Engineer: The starting design is a 94-residue helical minibinder, and its target is a bacterial FHA domain-containing protein.

Target: MTTMLTSALISLGIFSTFGGGLSLYRRFRRQSGARLPDGEPLVRQVRGASARVFVERDVLGGPKSMSINSTRADLSMSDARLVVSTHHGRVLELTRDQPGSVRCTGPRRLVIEGARQRADGPMSVRAELIVDDAERWAQEAAARLGARQIALAL

Starting binder: PSKKALQRQILIVLGIGAQMGIPFKEVADELEKQIKKLKKKAGDDEEKQKIYEDALKELAEWRPKGDPAEVLADAAEETGDKVLESFAVGALLA

Folding the sequences together gives this model.
């Protein structure tokens, strides 16, 4: 399975002569990562919001931090979780167990922060989004998930 | 394909492989295999032979790092290529 998938991926990448395939792949990743589990009703959603994503993670050779200054993100919320998805896939998933932070920093500015525990150490992600009703997103995340409305100490 | 275009394609494949959770070694092994096929198919074309040989050398230099995020980040810094930077972030997230 993995070897066959690897061969297909590499054949497409090496022999591809168009950028449309990459764009379609990236959109698929974003949309797929924004899906909620079957049976979990969608409460609010915004698709294709302008976003910046910041990542910090310890890897070989010490901590690394990177950002994407301009991307598109899908934001999906249910009673159980808040998900941010980009062409990298699901970059943030806040739950009542790990509610993170959701802050309204302007009329249309929303900042979502979370941490993931990994075998090689913690990873933190911050997504800054331009969305309508940013205050309502923050209030509902606080009410439904217990998300903090102040910056995480990441 | 130009040397730069091939290098970019290889790096994008490394980034996609990382996003899909495929081990760096497996992606690198298949890339090596496919580049060797292209090199053989190029026959007497000395320009293509050098391009493919250089690509194999670069891939061999990247293997010891074992981390596609590091390979992509280094390449993005050297070239200023925002697509590679994006894939470096994706590999770091994976």
């Amino acid at each position: 399975m993995t070897t066959m998938l690897t061969s297909a991926l590499i054949s497409l990448g090496i022999f591809s002569t168009f950028g449309g395939g990459l764009s379609l792949y990236r959109r698929f990743r974003r949309q797929s990562g924004a899906r909620l589990p079957d049976g979990e009703p969608l409460v609010r959603q915004v698709r294709g919001a302008s976003a910046r994503v910041f990542v910090e993670r310890d890897v070989l050779g010490g901590p690394k931090s990177m950002s994407i200054n301009s991307t598109r993100a899908d934001l999906s919320m249910s009673d159980a979780r808040l998900v941010v998805s980009t062409h990298h896939g699901r970059v943030l998933e806040l739950t009542r167990d790990q509610p993170g932070s959701v802050r309204c920093t302007g009329p249309r500015r929303l900042v979502i922060e979370g941490a993931r525990q990994r075998a090689d150490g913690p990873m933190s992600v911050r997504a800054e989004l331009i969305v309508d009703d940013a205050e309502r997103w923050a209030q509902e995340a606080a009410a439904r998930l217990g998300a903090r409305q102040i910056a995480l100490a990441l | 394909p130009s040397k730069k275009a091939l290098q970019r394609q290889i790096l994008i494949v490394l980034g996609i492989g990382a996003q899909m959770g495929i081990p760096f070694k497996e992606v690198a092994d298949e890339l090596e295999k496919q580049i060797k096929k292209l090199k053989k198919k190029a026959g007497d074309d000395e320009e293509k032979q050098k391009i493919y040989e250089d690509a194999l050398k670069e891939l061999a230099e990247w293997r010891p790092k074992g981390d596609p995020a590091e390979v992509l980040a280094d390449a993005a810094e050297e070239t200023g290529d925002k697509v590679l930077e994006s894939f470096a972030v994706g590999a770091l997230l994976a």

How does it sit?

Analyst: It has no dependable placement on the target. Every structure and binding outcome here is a computer prediction, not a measurement. Each step makes swaps in the parent, the best binder so far.

Engineer: The first step is Gln19Glu in helix 1 and Leu31Phe in helix 2, with no known contacts to lose. Is it deleterious to binding?

Analyst: No, it is predicted to help, and becomes the parent. Glu19 hydrogen-bonds to the target's Tyr25 and His88, and meets Arg29 through a salt bridge and a backbone hydrogen bond. Phe31 has no lasting contact, so the carboxylate is the likelier contributor.

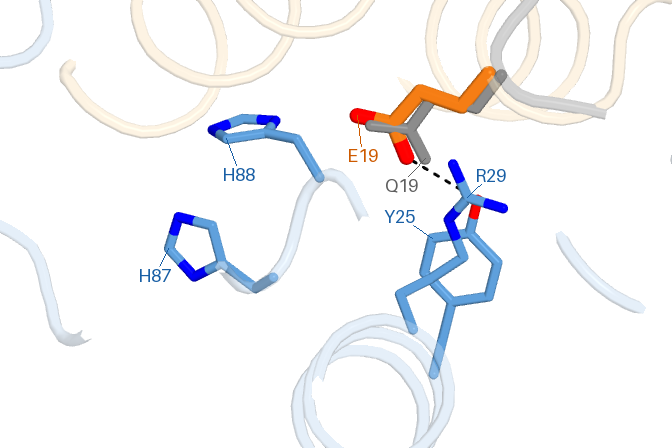
Gln19Glu beside target Tyr25, Arg29 and His88, with the old side chain gray, the new one orange and target residues blue. The close-ups each come from a single predicted structure, whose polar contacts are dashed; some don't hold up in repeat predictions, and the text doesn't count them.

Engineer: Glu19Val replaces that carboxylate, and Phe87Ile changes a helix 5 ring resting on target Leu22 and Tyr25. Which binds more strongly, variant or parent?

Analyst: The parent, by a wide predicted margin. The variant has no reliable placement. Valine cannot make glutamate's side-chain bonds, and isoleucine offers less surface than the ring; either could matter.

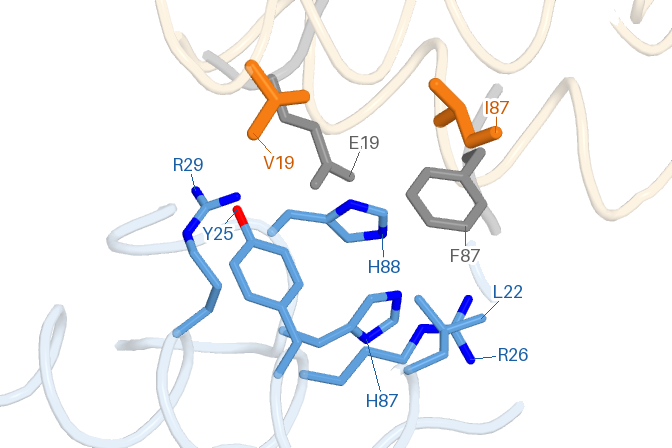
Glu19Val and Phe87Ile with target Leu22, Tyr25, Arg29 and His88.

Engineer: Glu70Asp shortens helix 4's salt-bridge partner for target Lys64. Val89Pro alters a helix 5 residue lying against target Met66 and Ile68. Will the target be held less tightly?

Analyst: Yes, much less in the prediction, with no settled pose. Proline lacks the amide hydrogen a helix needs, and aspartate may fall short of the lysine.

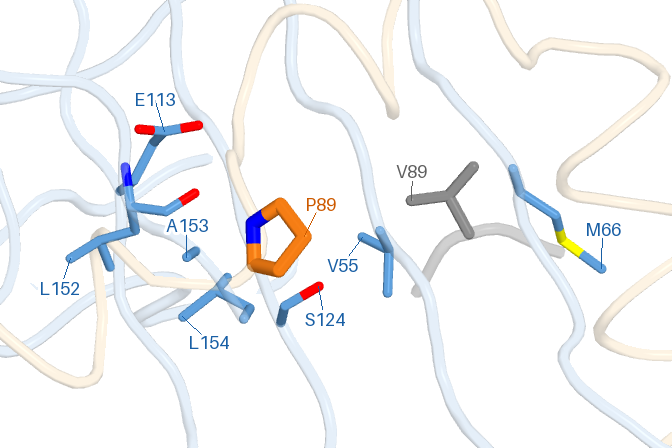
Val89Pro, overlaid on the parent's pose, near target Val55 and Met66.

Engineer: Ile12Phe changes a helix 1 residue without a steady partner. Leu93Met changes one in helix 5 that nestles among target Val55, His88, Val91 and Met123, with a backbone hydrogen bond to Arg116. I claim binding stays about equal. True or false?

Analyst: False; modelled binding is worse and the pose becomes uncertain. Branched leucine may fill that hydrophobic patch better than flexible methionine, though Phe12 could also be responsible.

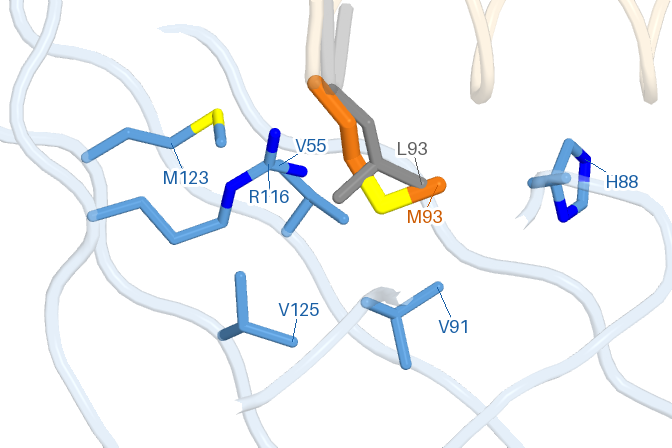
Leu93Met among target Val55, His88, Val91 and Met123.

Engineer: In helix 5, Val83 grazes target Leu22 and Arg26, and Ala88 sits against Met66. Do Val83Trp and Ala88Met damage binding?

Analyst: They do, severely, by the prediction, and no clear pose remains. Both add bulk where there may be little room.

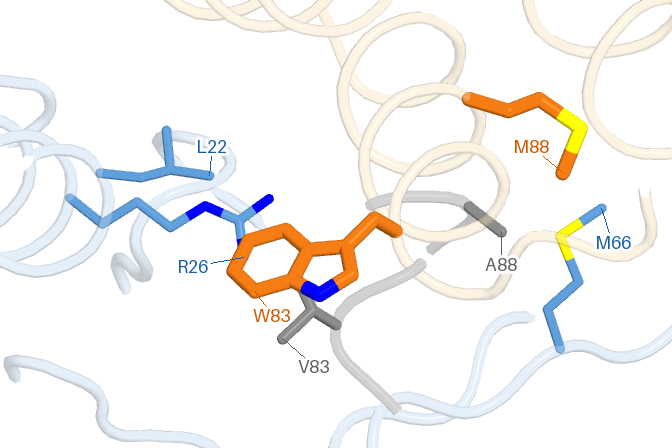
Val83Trp and Ala88Met with target Leu22, Arg26 and Met66.

Engineer: Glu19Gln removes the charge facing target Arg29. Ser86Lys replaces a helix 5 serine hydrogen-bonded to target Arg26, His87 and His88. Is that deleterious?

Analyst: Yes, computed binding falls. The binder shifts, leaving Gln19 against target His88 and Lys86 against Ile68. Salt bridges form elsewhere, but apparently do not compensate for the two lost polar networks.

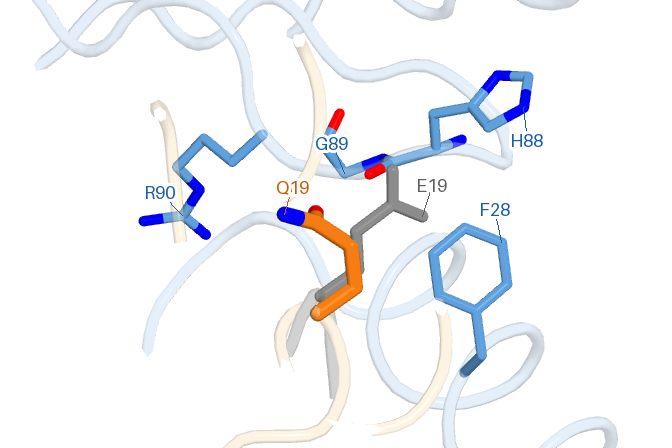
Glu19Gln near target Phe28, His88 and Arg90, with the parent overlaid on the variant's pose.

Engineer: Ser86Thr adds a methyl to that serine, and Leu93Glu puts an acid by target Val55 and Val91. How does this rank against the parent?

Analyst: The parent looks far stronger in the prediction, and the variant cannot be placed with confidence. Burying a charge among hydrophobic groups is costly, so I suspect Glu93, without clearing Thr86.

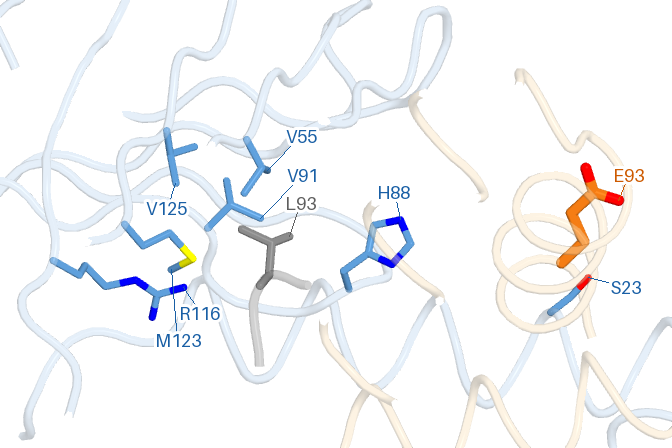
Leu93Glu, overlaid on the parent's pose, among target Val55, Val91 and Met123.

Engineer: Glu19Leu and Ser86Gln change both residues that hydrogen-bond to target His88. Does the grip loosen?

Analyst: Yes, it is expected to loosen greatly, with no trustworthy pose. Leucine's side chain cannot hydrogen-bond, and glutamine may be too long for serine's site.

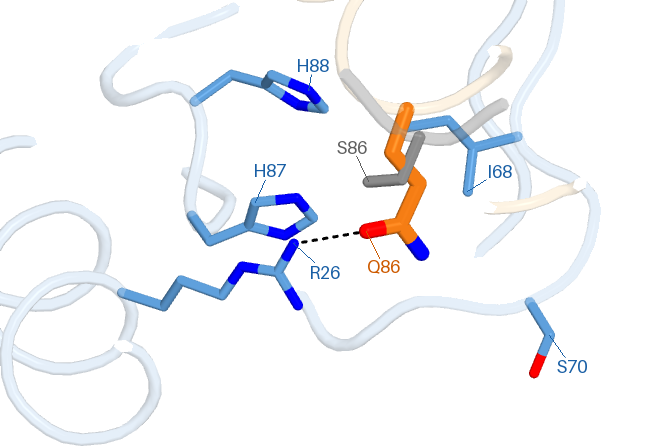
Ser86Gln near target Arg26, His87 and His88.

Engineer: Ile16Trp enlarges a helix 1 residue touching target Leu9 and Tyr25. Ala91Asp changes one in helix 5 that brushes target Arg57. About equal binding: true or false?

Analyst: False; predicted binding is far worse, and the pose is unresolved. Tryptophan may crowd the target's helices, and aspartate, though near an arginine, is a poor helix former.

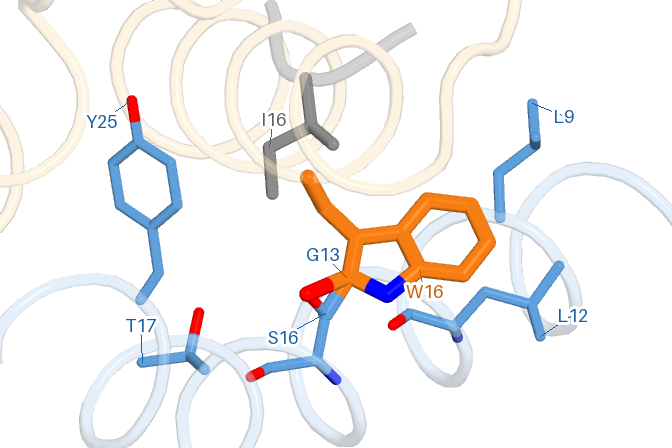
Ile16Trp beside target Leu9, Gly13 and Tyr25.

Engineer: Val13, in helix 1, lies on target Gly13. Leu92, in helix 5, covers target Val55, Arg57 and Met66 and makes a backbone hydrogen bond to Arg57. Assess Val13Tyr with Leu92Gly.

Analyst: Modelled binding suffers. Tyr13 reaches target Leu9 as well, but Gly92 only skims its neighbours, and binder Ala88 leaves Met66. Losing leucine's packing probably outweighs the gain.

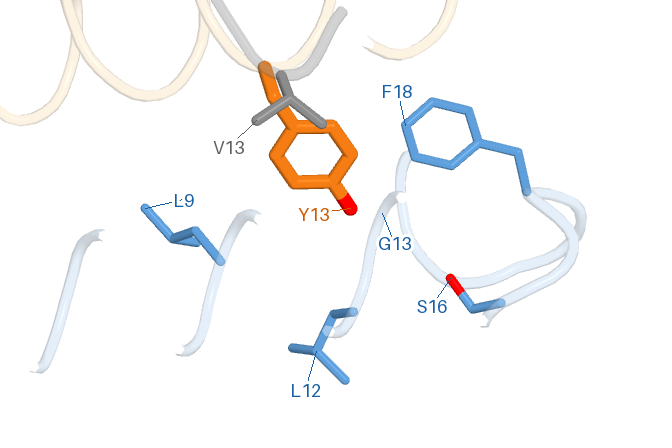
Val13Tyr near target Leu9, Gly13 and Phe18.

Engineer: Val13Ala trims the contact with target Gly13, and Glu19Tyr puts a ring in place of Arg29's partner. Deleterious?

Analyst: Yes, strongly so in the prediction, with no definite pose. Every replacement of Glu19 has removed the charge and fared worse, which suggests the acid matters, although each came with a second swap.

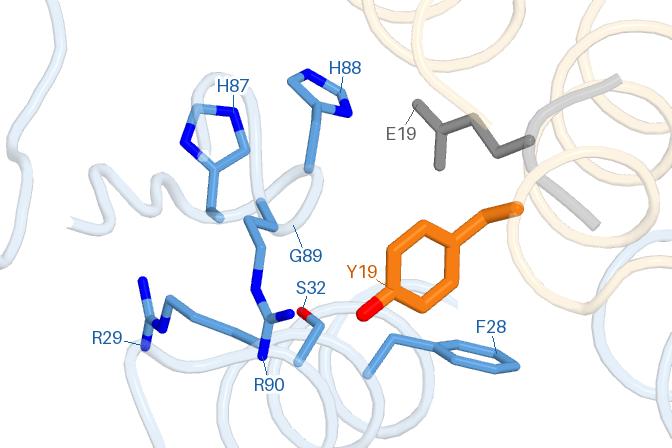
Glu19Tyr near target Phe28, Arg29 and His88.

Engineer: Lys25Glu and Leu38Met alter helix 2 residues with no regular target contact. Which is stronger, variant or parent?

Analyst: The variant is predicted to be far stronger, and becomes the parent. Met38 reaches target Phe15, plausibly because a long, flexible side chain fits against the ring. Glu25 still has no steady partner. Binder Asp67 gains a salt bridge to Arg118, and Glu85 engages Met66 and the Ser67 backbone, while Phe87 and Leu92 give up some contacts. The credit cannot be divided between the swaps.

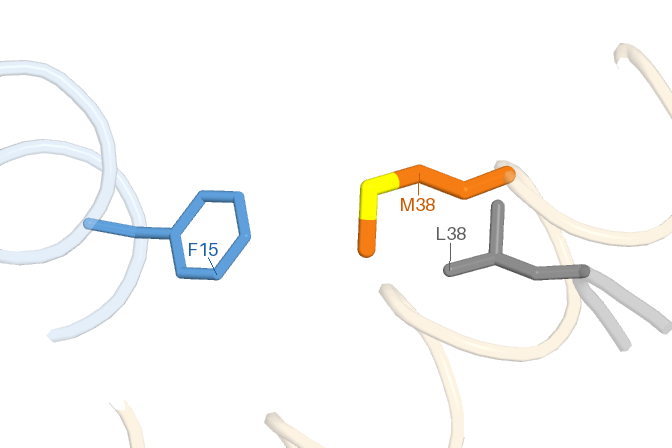
Leu38Met beside target Phe15.

Engineer: Glu26Met changes a helix 2 residue just touching target Thr3, and Phe87Met replaces the ring now against target His88. Is binding less tight?

Analyst: Yes, computed binding is weaker. Met26 lightly touches Thr3 and Thr6, and Met87 still meets His88, so the contacts do not explain the drop.

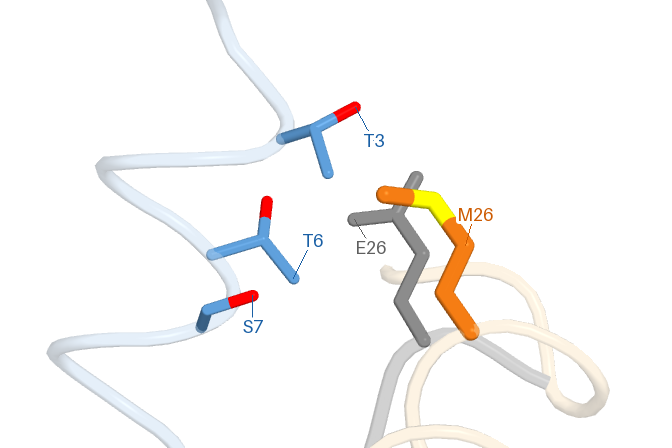
Glu26Met near target Thr3, Thr6 and Ser7.

Engineer: Phe31Trp enlarges a residue lacking a steady partner, and Ala73Ile enlarges one in helix 4 on target Met66. I claim about equal binding.

Analyst: False; the variant is predicted to bind worse. Trp31 reaches target Ile14 and Ile73 adds Lys64, but the binder moves. Its Met20 leaves Tyr25, Asp67 trades Arg118 for Arg57, and Glu19 gains salt bridges while slipping off His88. The added bulk may disturb the overall fit.

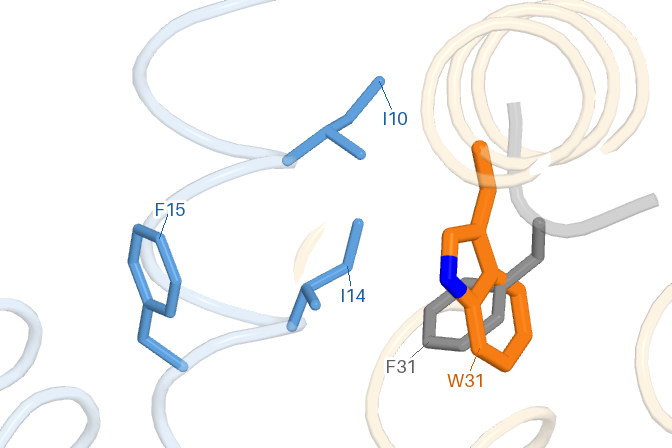
Phe31Trp beside target Ile10, Ile14 and Phe15.

Engineer: Gln9Arg changes a helix 1 residue grazing target Phe18, and Ile22Leu a loop residue with no lasting contact. Do they damage binding?

Analyst: They don't; predicted binding improves, and this becomes the parent. Arg9 hydrogen-bonds to the target's Ile14 backbone, Leu22 settles on Thr2 and Thr6, and binder Val13 and Ile16 gain Leu9. Arginine's reach and leucine's shape may together secure both ends of that target helix.

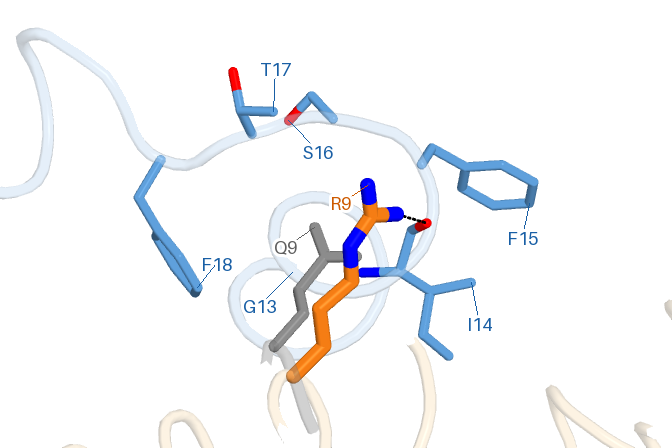
Gln9Arg near target Ile14, Phe15 and Phe18.

Engineer: Glu26Leu changes a residue skimming target Thr2, Thr3 and Thr6. Leu92Ile alters one against target Arg57, Met66, Arg118 and Met123, with a backbone hydrogen bond to Arg118. Deleterious?

Analyst: Yes, heavily, according to the prediction. Leu26 rests on Thr2, but Ile92 loses Arg118. Binder Ser86 gains hydrogen bonds to His88, while Ile12 and Val13 leave Phe18 and Gln34 loses Ser11. Branching next to the backbone may misalign helix 5, though losing Glu26 could contribute.

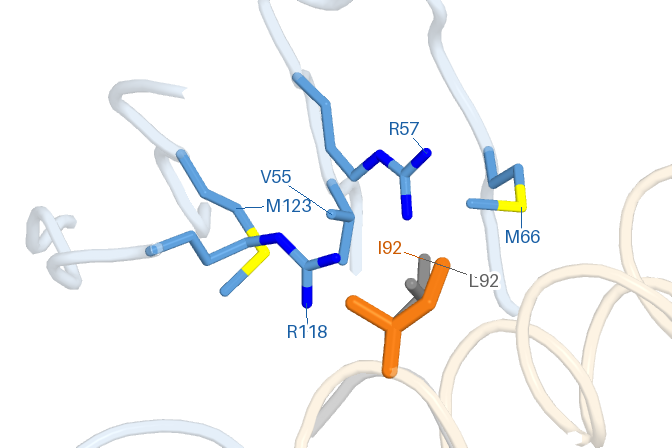
Leu92Ile among target Arg57, Met66, Arg118 and Met123.

Engineer: Which design is best overall?

Analyst: The one carrying Gln9Arg, Gln19Glu, Ile22Leu, Lys25Glu, Leu31Phe and Leu38Met. It has a confident pose and far better predicted binding than the start.

Final binder: PSKKALQRRILIVLGIGAEMGLPFEEVADEFEKQIKKMKKKAGDDEEKQKIYEDALKELAEWRPKGDPAEVLADAAEETGDKVLESFAVGALLA

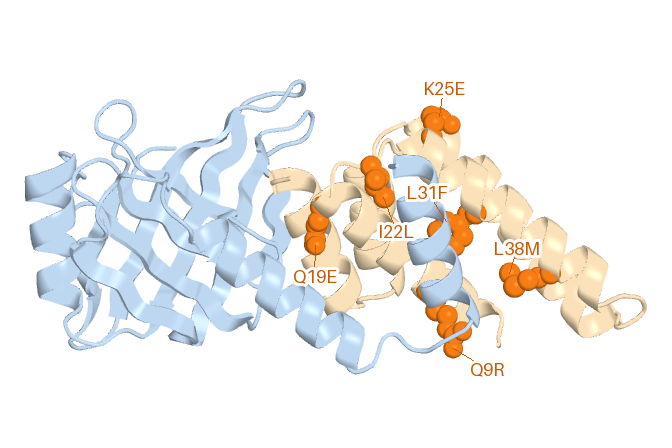
The whole final complex, target pale blue and binder pale orange, with side chains that differ from the start as orange spheres.

Engineer: What does this target want from a binder?

Analyst: The predictions favor covering two hydrophobic surfaces. On the target's helical region, binder Ile12, Val13, Ile16, Met20, Leu22, Phe31 and Met38 cover Thr6, Leu9, Ile10, Ile14, Phe15, Phe18 and Tyr25. On its strands, binder Val89, Leu92 and Leu93 cover Val55, Met66, Ile68, Val91 and Met123, with small alanines at 73 and 88 alongside.

Around these, they favor an acid at binder position 19, facing target Tyr25, Arg29 and His88, and acids at 67 and 70 for Arg118 and Arg57. Arg9, Glu30 and Gln34 supply hydrogen bonds along the target's first helix, and serine is preferred at 86.

They argue against extra bulk at close contacts, proline or buried charge in helix 5, and reshaping the leucines at 92 and 93. Since the swaps all come in pairs, each single-position preference remains an inference.